# Fitting a minibinder to a Knr4/Smi1-like domain

A lone tryptophan, on a helix rich in acidic residues, marks the binding site of our target, a Knr4/Smi1-like domain-containing protein. The starting binder is a helical miniprotein of 91 residues. All structures and outcomes here are computed, and none comes from an experiment.

Target sequence: MEEIFFVNKIKKLIDILDSKELVVKGCDEYQILNLEDKYGKLPRYYKIYLSLIGIDSGDFKKGTDILFKNIDDINEWTIELMQENHIKLPDKMFSFSLHQGYSALFFVDRNDDDPYVYCYTEGDEIKKMEYVFSEYILAEIDLYKKYQCNSL

Starting binder: MRFRSSSSERREERRELFREVMRRLMARFGGDNGPKIRDAIIRVLLSADPDDEEEALEELDERIEDLMDDLSPEDIEFIRELLLELFEEYR

Each candidate is made from the working design, the best binder so far, and compared with it.

## Helix 2 and the following loop

One candidate changes M to L at position 1 and R to Y at position 38. Binder M1 has no lasting contact, while R38 forms a salt bridge with target D124, near target K127. Does this weaken or strengthen the association?

It is predicted to weaken it greatly, leaving no reliable bound arrangement. Tyrosine cannot replace arginine's charge, so the lost bridge is the likelier cause, though the replacements are not separated.

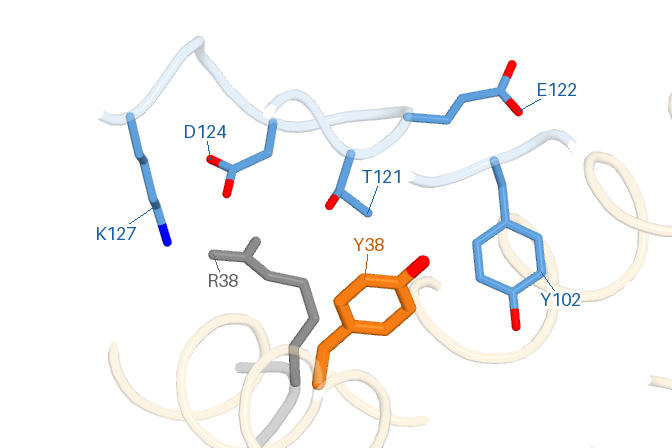
R to Y at position 38, overlaid on the earlier pose, with the old side chain gray, the new one orange, and target residues including D124 and K127 blue. Dashes in these pictures mark polar contacts in a single prediction; the description keeps to bonds found in a majority of the models.

Imagine changing only L to F at position 45, where leucine rests against target H99. How would affinity compare?

Predicted affinity is far lower, and the binder can no longer be placed with confidence. The rigid ring probably needs more room than this spot offers.

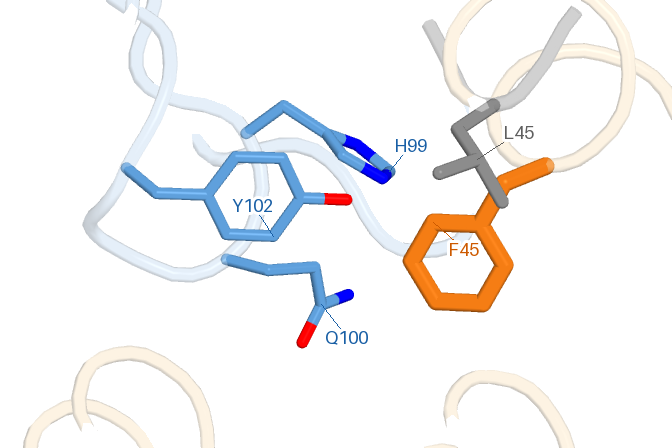
L to F at position 45, beside target H99, Q100 and Y102.

Binder D52 only grazes target Y147 and S151. Does D to S at position 52 make the binder less effective?

No, it is predicted to bind better, and this becomes the working design. Serine makes no lasting target contact, so the contacts do not explain the gain.

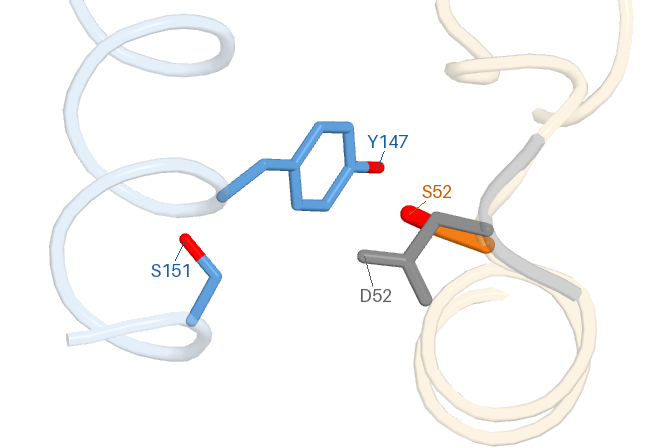
D to S at position 52, near target Y147 and S151.

## Helix 1 and the target's charged patches

Binder E12 brushes target W77, and binder R19 lies against target E122 in a salt bridge. Do E to R at position 12 and R to G at position 19 weaken or strengthen the association?

They weaken it in the prediction. The new R12 leans on target W77 and pairs with target E80, but glycine loses hold of E122. That loss, perhaps with glycine's tendency to loosen helices, may outweigh the new bridge.

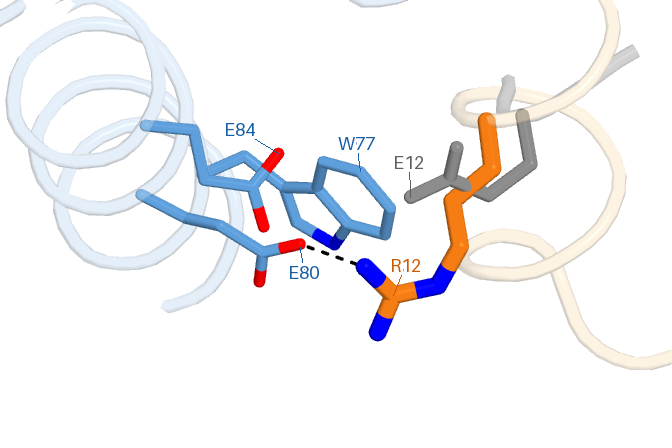
E to R at position 12, with target W77, E80 and E84.

Consider R to G at position 4 with F to L at position 18. The arginine pairs with target E80, and the phenylalanine sits against target Y102 and T121. How would affinity compare?

It is expected to be much lower, with no dependable pose. Losing either the charge pair or the ring's broad packing surface could be responsible.

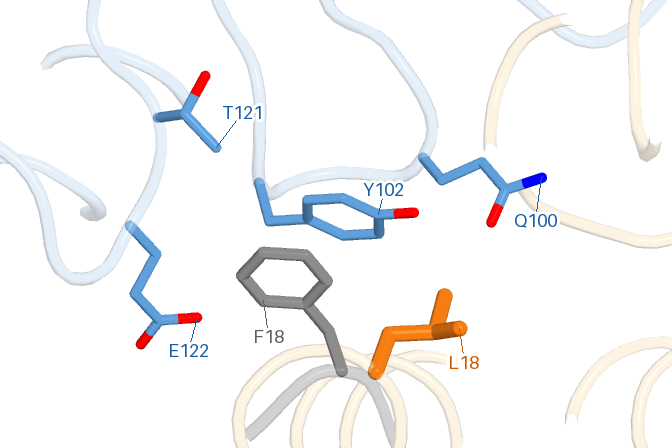
F to L at position 18, with target Q100, Y102, T121 and E122.

Binder R4 bridges to target E80, while binder D39 bridges to target K127 near the like-charged target D124. Do R to Y at position 4 and D to Y at position 39 make the binder less effective?

Yes, modelled binding is far poorer, and no convincing complex forms. Two charged residues give way to bulky neutral rings, so the lost salt bridges are a plausible cause.

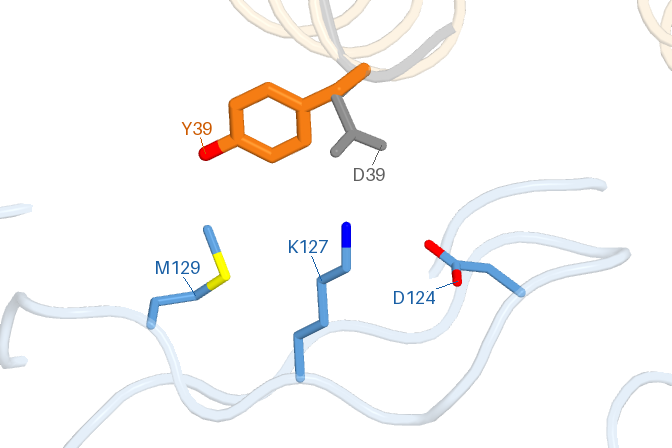
D to Y at position 39, overlaid on the earlier pose, with target D124, K127 and M129.

## The end of helix 2 and the chain termini

Another candidate makes S to K at position 8 and L to T at position 46. The serine skims target W77; the leucine contacts target H99 and makes a backbone hydrogen bond to target K61. Is the association weaker or stronger?

It is predicted to be stronger, and both replacements join the working design. Lysine lies against W77, threonine keeps both of leucine's contacts, and binder E88 gains a hydrogen bond to target Q100 as binder Y90 stops packing there. Lysine's long chain may suit the tryptophan and its acidic surroundings, but neither replacement is tested alone.

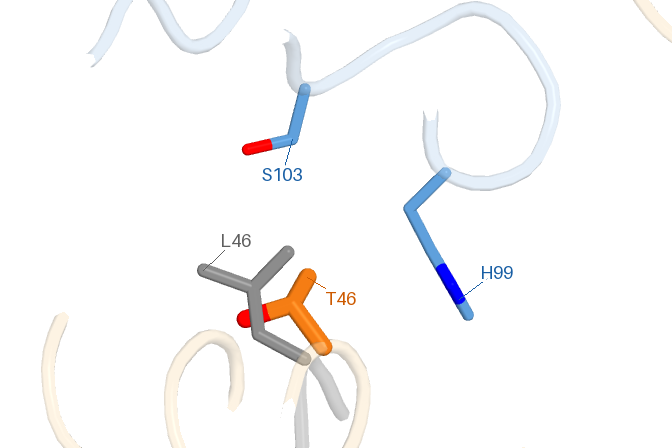
L to T at position 46, beside target H99 and S103.

Suppose the only difference is S to R at position 7, where serine has no regular target partner. How would affinity compare?

Computed affinity is roughly unchanged, so serine stays. Arginine bridges to target D65, and binder D49 now touches target K62. A bridge from a flexible loop may only just repay the cost of ordering it and displacing water.

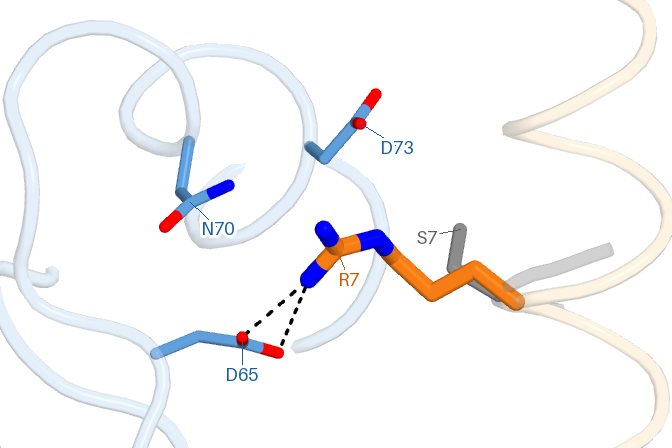
S to R at position 7, with target D65, N70 and D73.

In the working design, binder S47 lightly touches target K61, E140 and L143, and binder R91 grazes target K62. Do S to D at position 47 and R to Q at position 91 make it less effective?

No, predicted binding is about equal, and neither is kept. Aspartate sits near the like charge of E140, while glutamine still grazes K62. New contacts from binder D49 to target K61 and the K62 backbone may offset the repulsion.

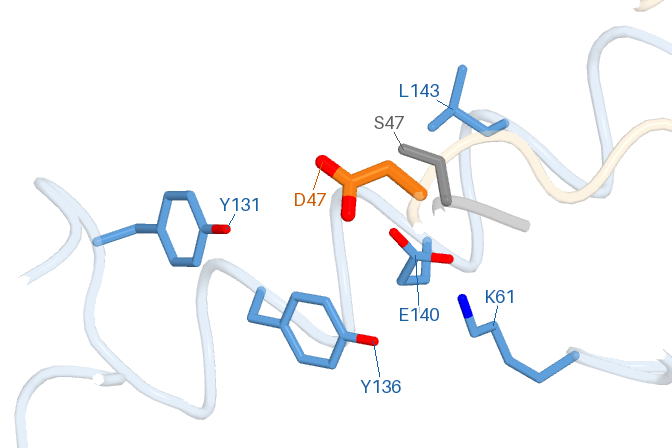
S to D at position 47, with target K61, E140 and L143.

Take L to M at position 45 with R to L at position 91. Binder L45 now makes a backbone hydrogen bond to target H99, and R91 just reaches target K62. Does the pair weaken or strengthen the association?

The modelled association weakens. Methionine keeps the backbone bond, but L91 has no steady partner, and binder E88 loses its bond to target Q100. Binder D49 gains contacts with target K61 and K62. Position 45 may prefer leucine's shape, or the altered tail may be at fault.

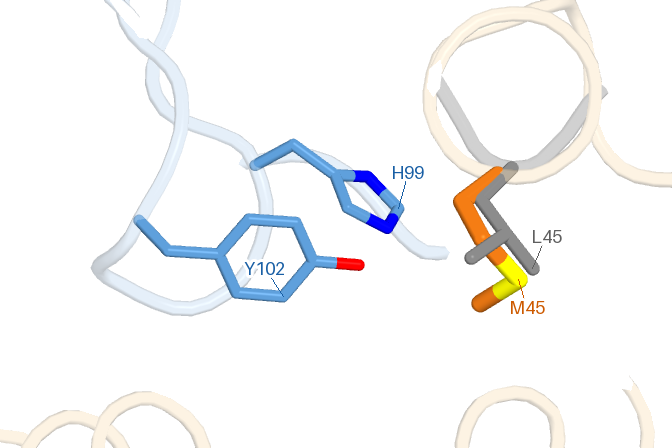
L to M at position 45, beside target H99 and Y102.

## Helices 1 and 4 and the loops

Picture F to L at position 18 with D to E at position 51. Binder F18 rests on target Y102 and T121, and binder D51 pairs with target K62. How would affinity compare?

It is predicted to fall steeply, with no trustworthy pose. Both candidates carrying L18 fare badly, which casts suspicion on the missing ring, although each has a second replacement.

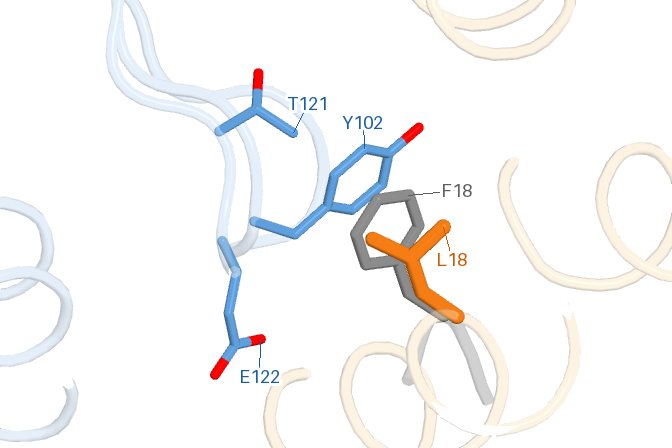
F to L at position 18, with target Y102, T121 and E122.

Binder F78, on helix 4, has no sustained target contact. Does F to Y at position 78 make the binder less effective?

No, it is expected to bind about as well, and the working design stands. Tyrosine also makes no contact, so its hydroxyl presumably offers the interface nothing.

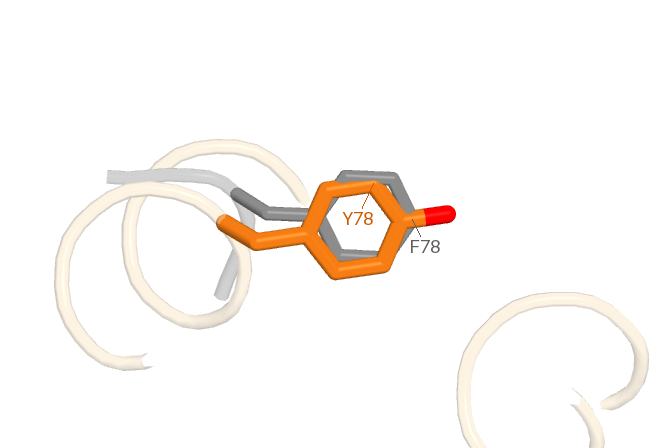
F to Y at position 78, with no target residue close enough to draw.

Binder R15 lies against target W77, L81, G101 and Y102 and bridges to target E84 and E122. Binder E88 hydrogen bonds to target Q100. Do R to E at position 15 and E to Q at position 88 weaken or strengthen the association?

They weaken it sharply in the prediction. Glutamate presses against the like-charged E122, and glutamine loses Q100. Binder K8 also leaves target W77, and binder R11 leaves target L98 and G101. Reversing a charge between two acids probably unsettles helix 1, though position 88 may contribute.

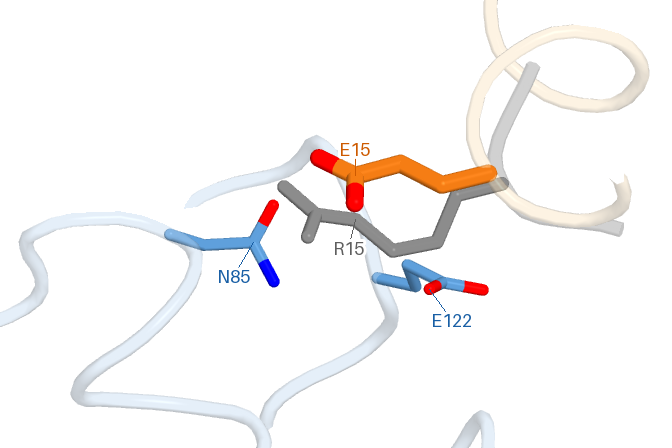
R to E at position 15, with the old binder overlaid on the new pose, near target N85 and E122.

Now imagine only F to M at position 18, replacing the ring that meets target Y102 and T121. How would affinity compare?

Computed affinity is far lower. Methionine still reaches Y102 but not T121, and binder I42 shifts from T121 to Y102. At target Q100, packing by binder Y90 replaces the bond from binder E88. This single replacement isolates position 18 and suggests that its flat ring supplies a fit that a flexible hydrophobic chain cannot.

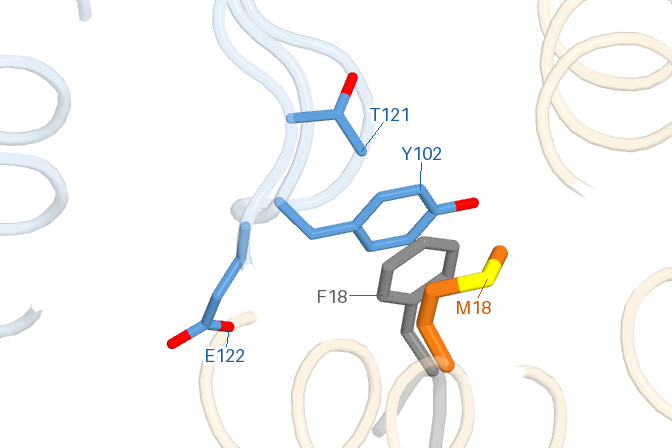
F to M at position 18, with target Y102, T121 and E122.

## Around the target's K62–D65 loop

Binder D49 hydrogen bonds to the backbone of target G63. Does D to N at position 49 make the binder less effective?

No, predicted binding is comparable, and aspartate stays. Asparagine only brushes target K62 and Y147, and binder D51 loses its bridge to K62. These polar links apparently add little overall.

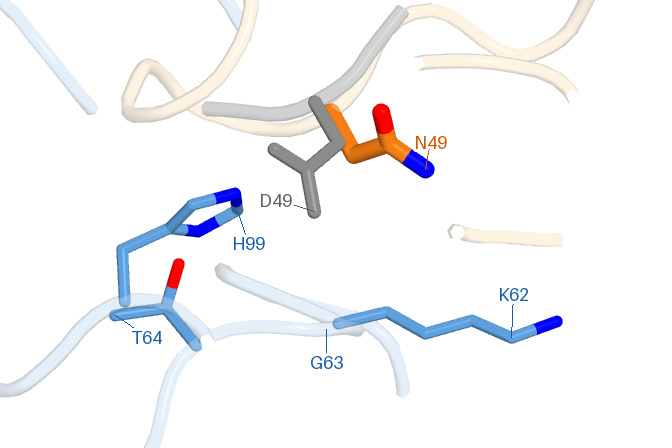
D to N at position 49, with target K62, G63, T64 and H99.

Binder R11 bridges to target D65 and D73 and contacts target W77, L98, Q100 and G101. Binder D51 pairs with target K62. Do R to H at position 11 and D to F at position 51 weaken or strengthen the association?

They are predicted to strengthen it, and both are carried forward. Histidine hydrogen bonds to D65 and still meets W77, Q100 and G101, while phenylalanine settles against target L143 and Y147. Binder K8 gains a bridge to target E80, and binder F18 reaches target E122, though binder E12 nears the like-charged E80 and binder R15 leaves W77. New hydrophobic packing may more than repay the lost bridges, but the credit cannot be divided.

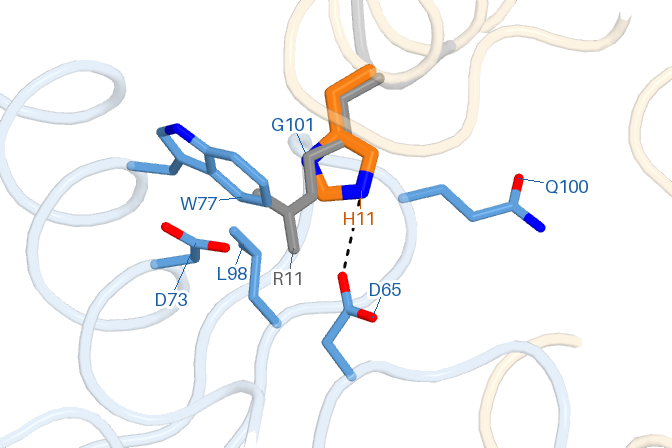
R to H at position 11, with target D65, D73, W77 and Q100.

## The whole interface

The best design carries K8, H11, T46, F51 and S52, and is predicted to bind far better than the start, in a confidently modelled complex.

Final binder: MRFRSSSKERHEERRELFREVMRRLMARFGGDNGPKIRDAIIRVLTSADPFSEEEALEELDERIEDLMDDLSPEDIEFIRELLLELFEEYR

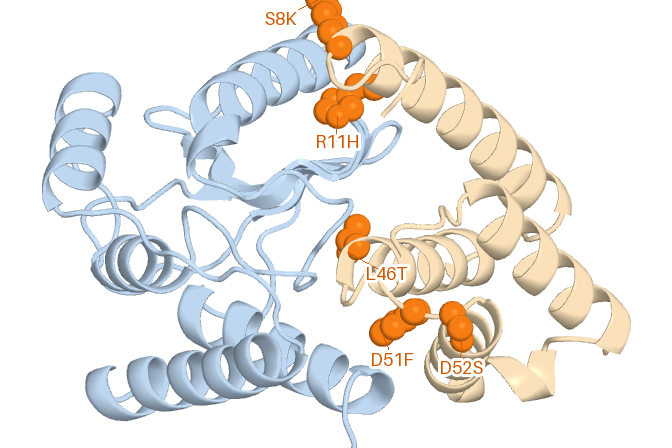
The final complex, with the target pale blue, the binder pale orange and the side chains that differ from the start as orange spheres.

The predictions favor phenylalanine at binder position 18, against target Y102 and T121, and leucine at position 45, beside target H99. Single replacements support both: avoid methionine at 18 and phenylalanine at 45.

Paired replacements suggest, less firmly, keeping binder arginines at 15, 19 and 38 opposite target E84, E122 and D124, along with binder R4 and D39. They also favor lysine at 8 together with threonine at 46, and histidine at 11 together with phenylalanine at 51, which covers target L143 and Y147. Serine is preferred to aspartate at 52, for no evident reason.

Salt bridges from binder loop positions 7 and 51 appear dispensable. What the predictions favor is well-matched packing flanked by positive charges facing the target's acids, so be wary of an acid at binder position 15, glycine at 19, or any loss of the ring at 18.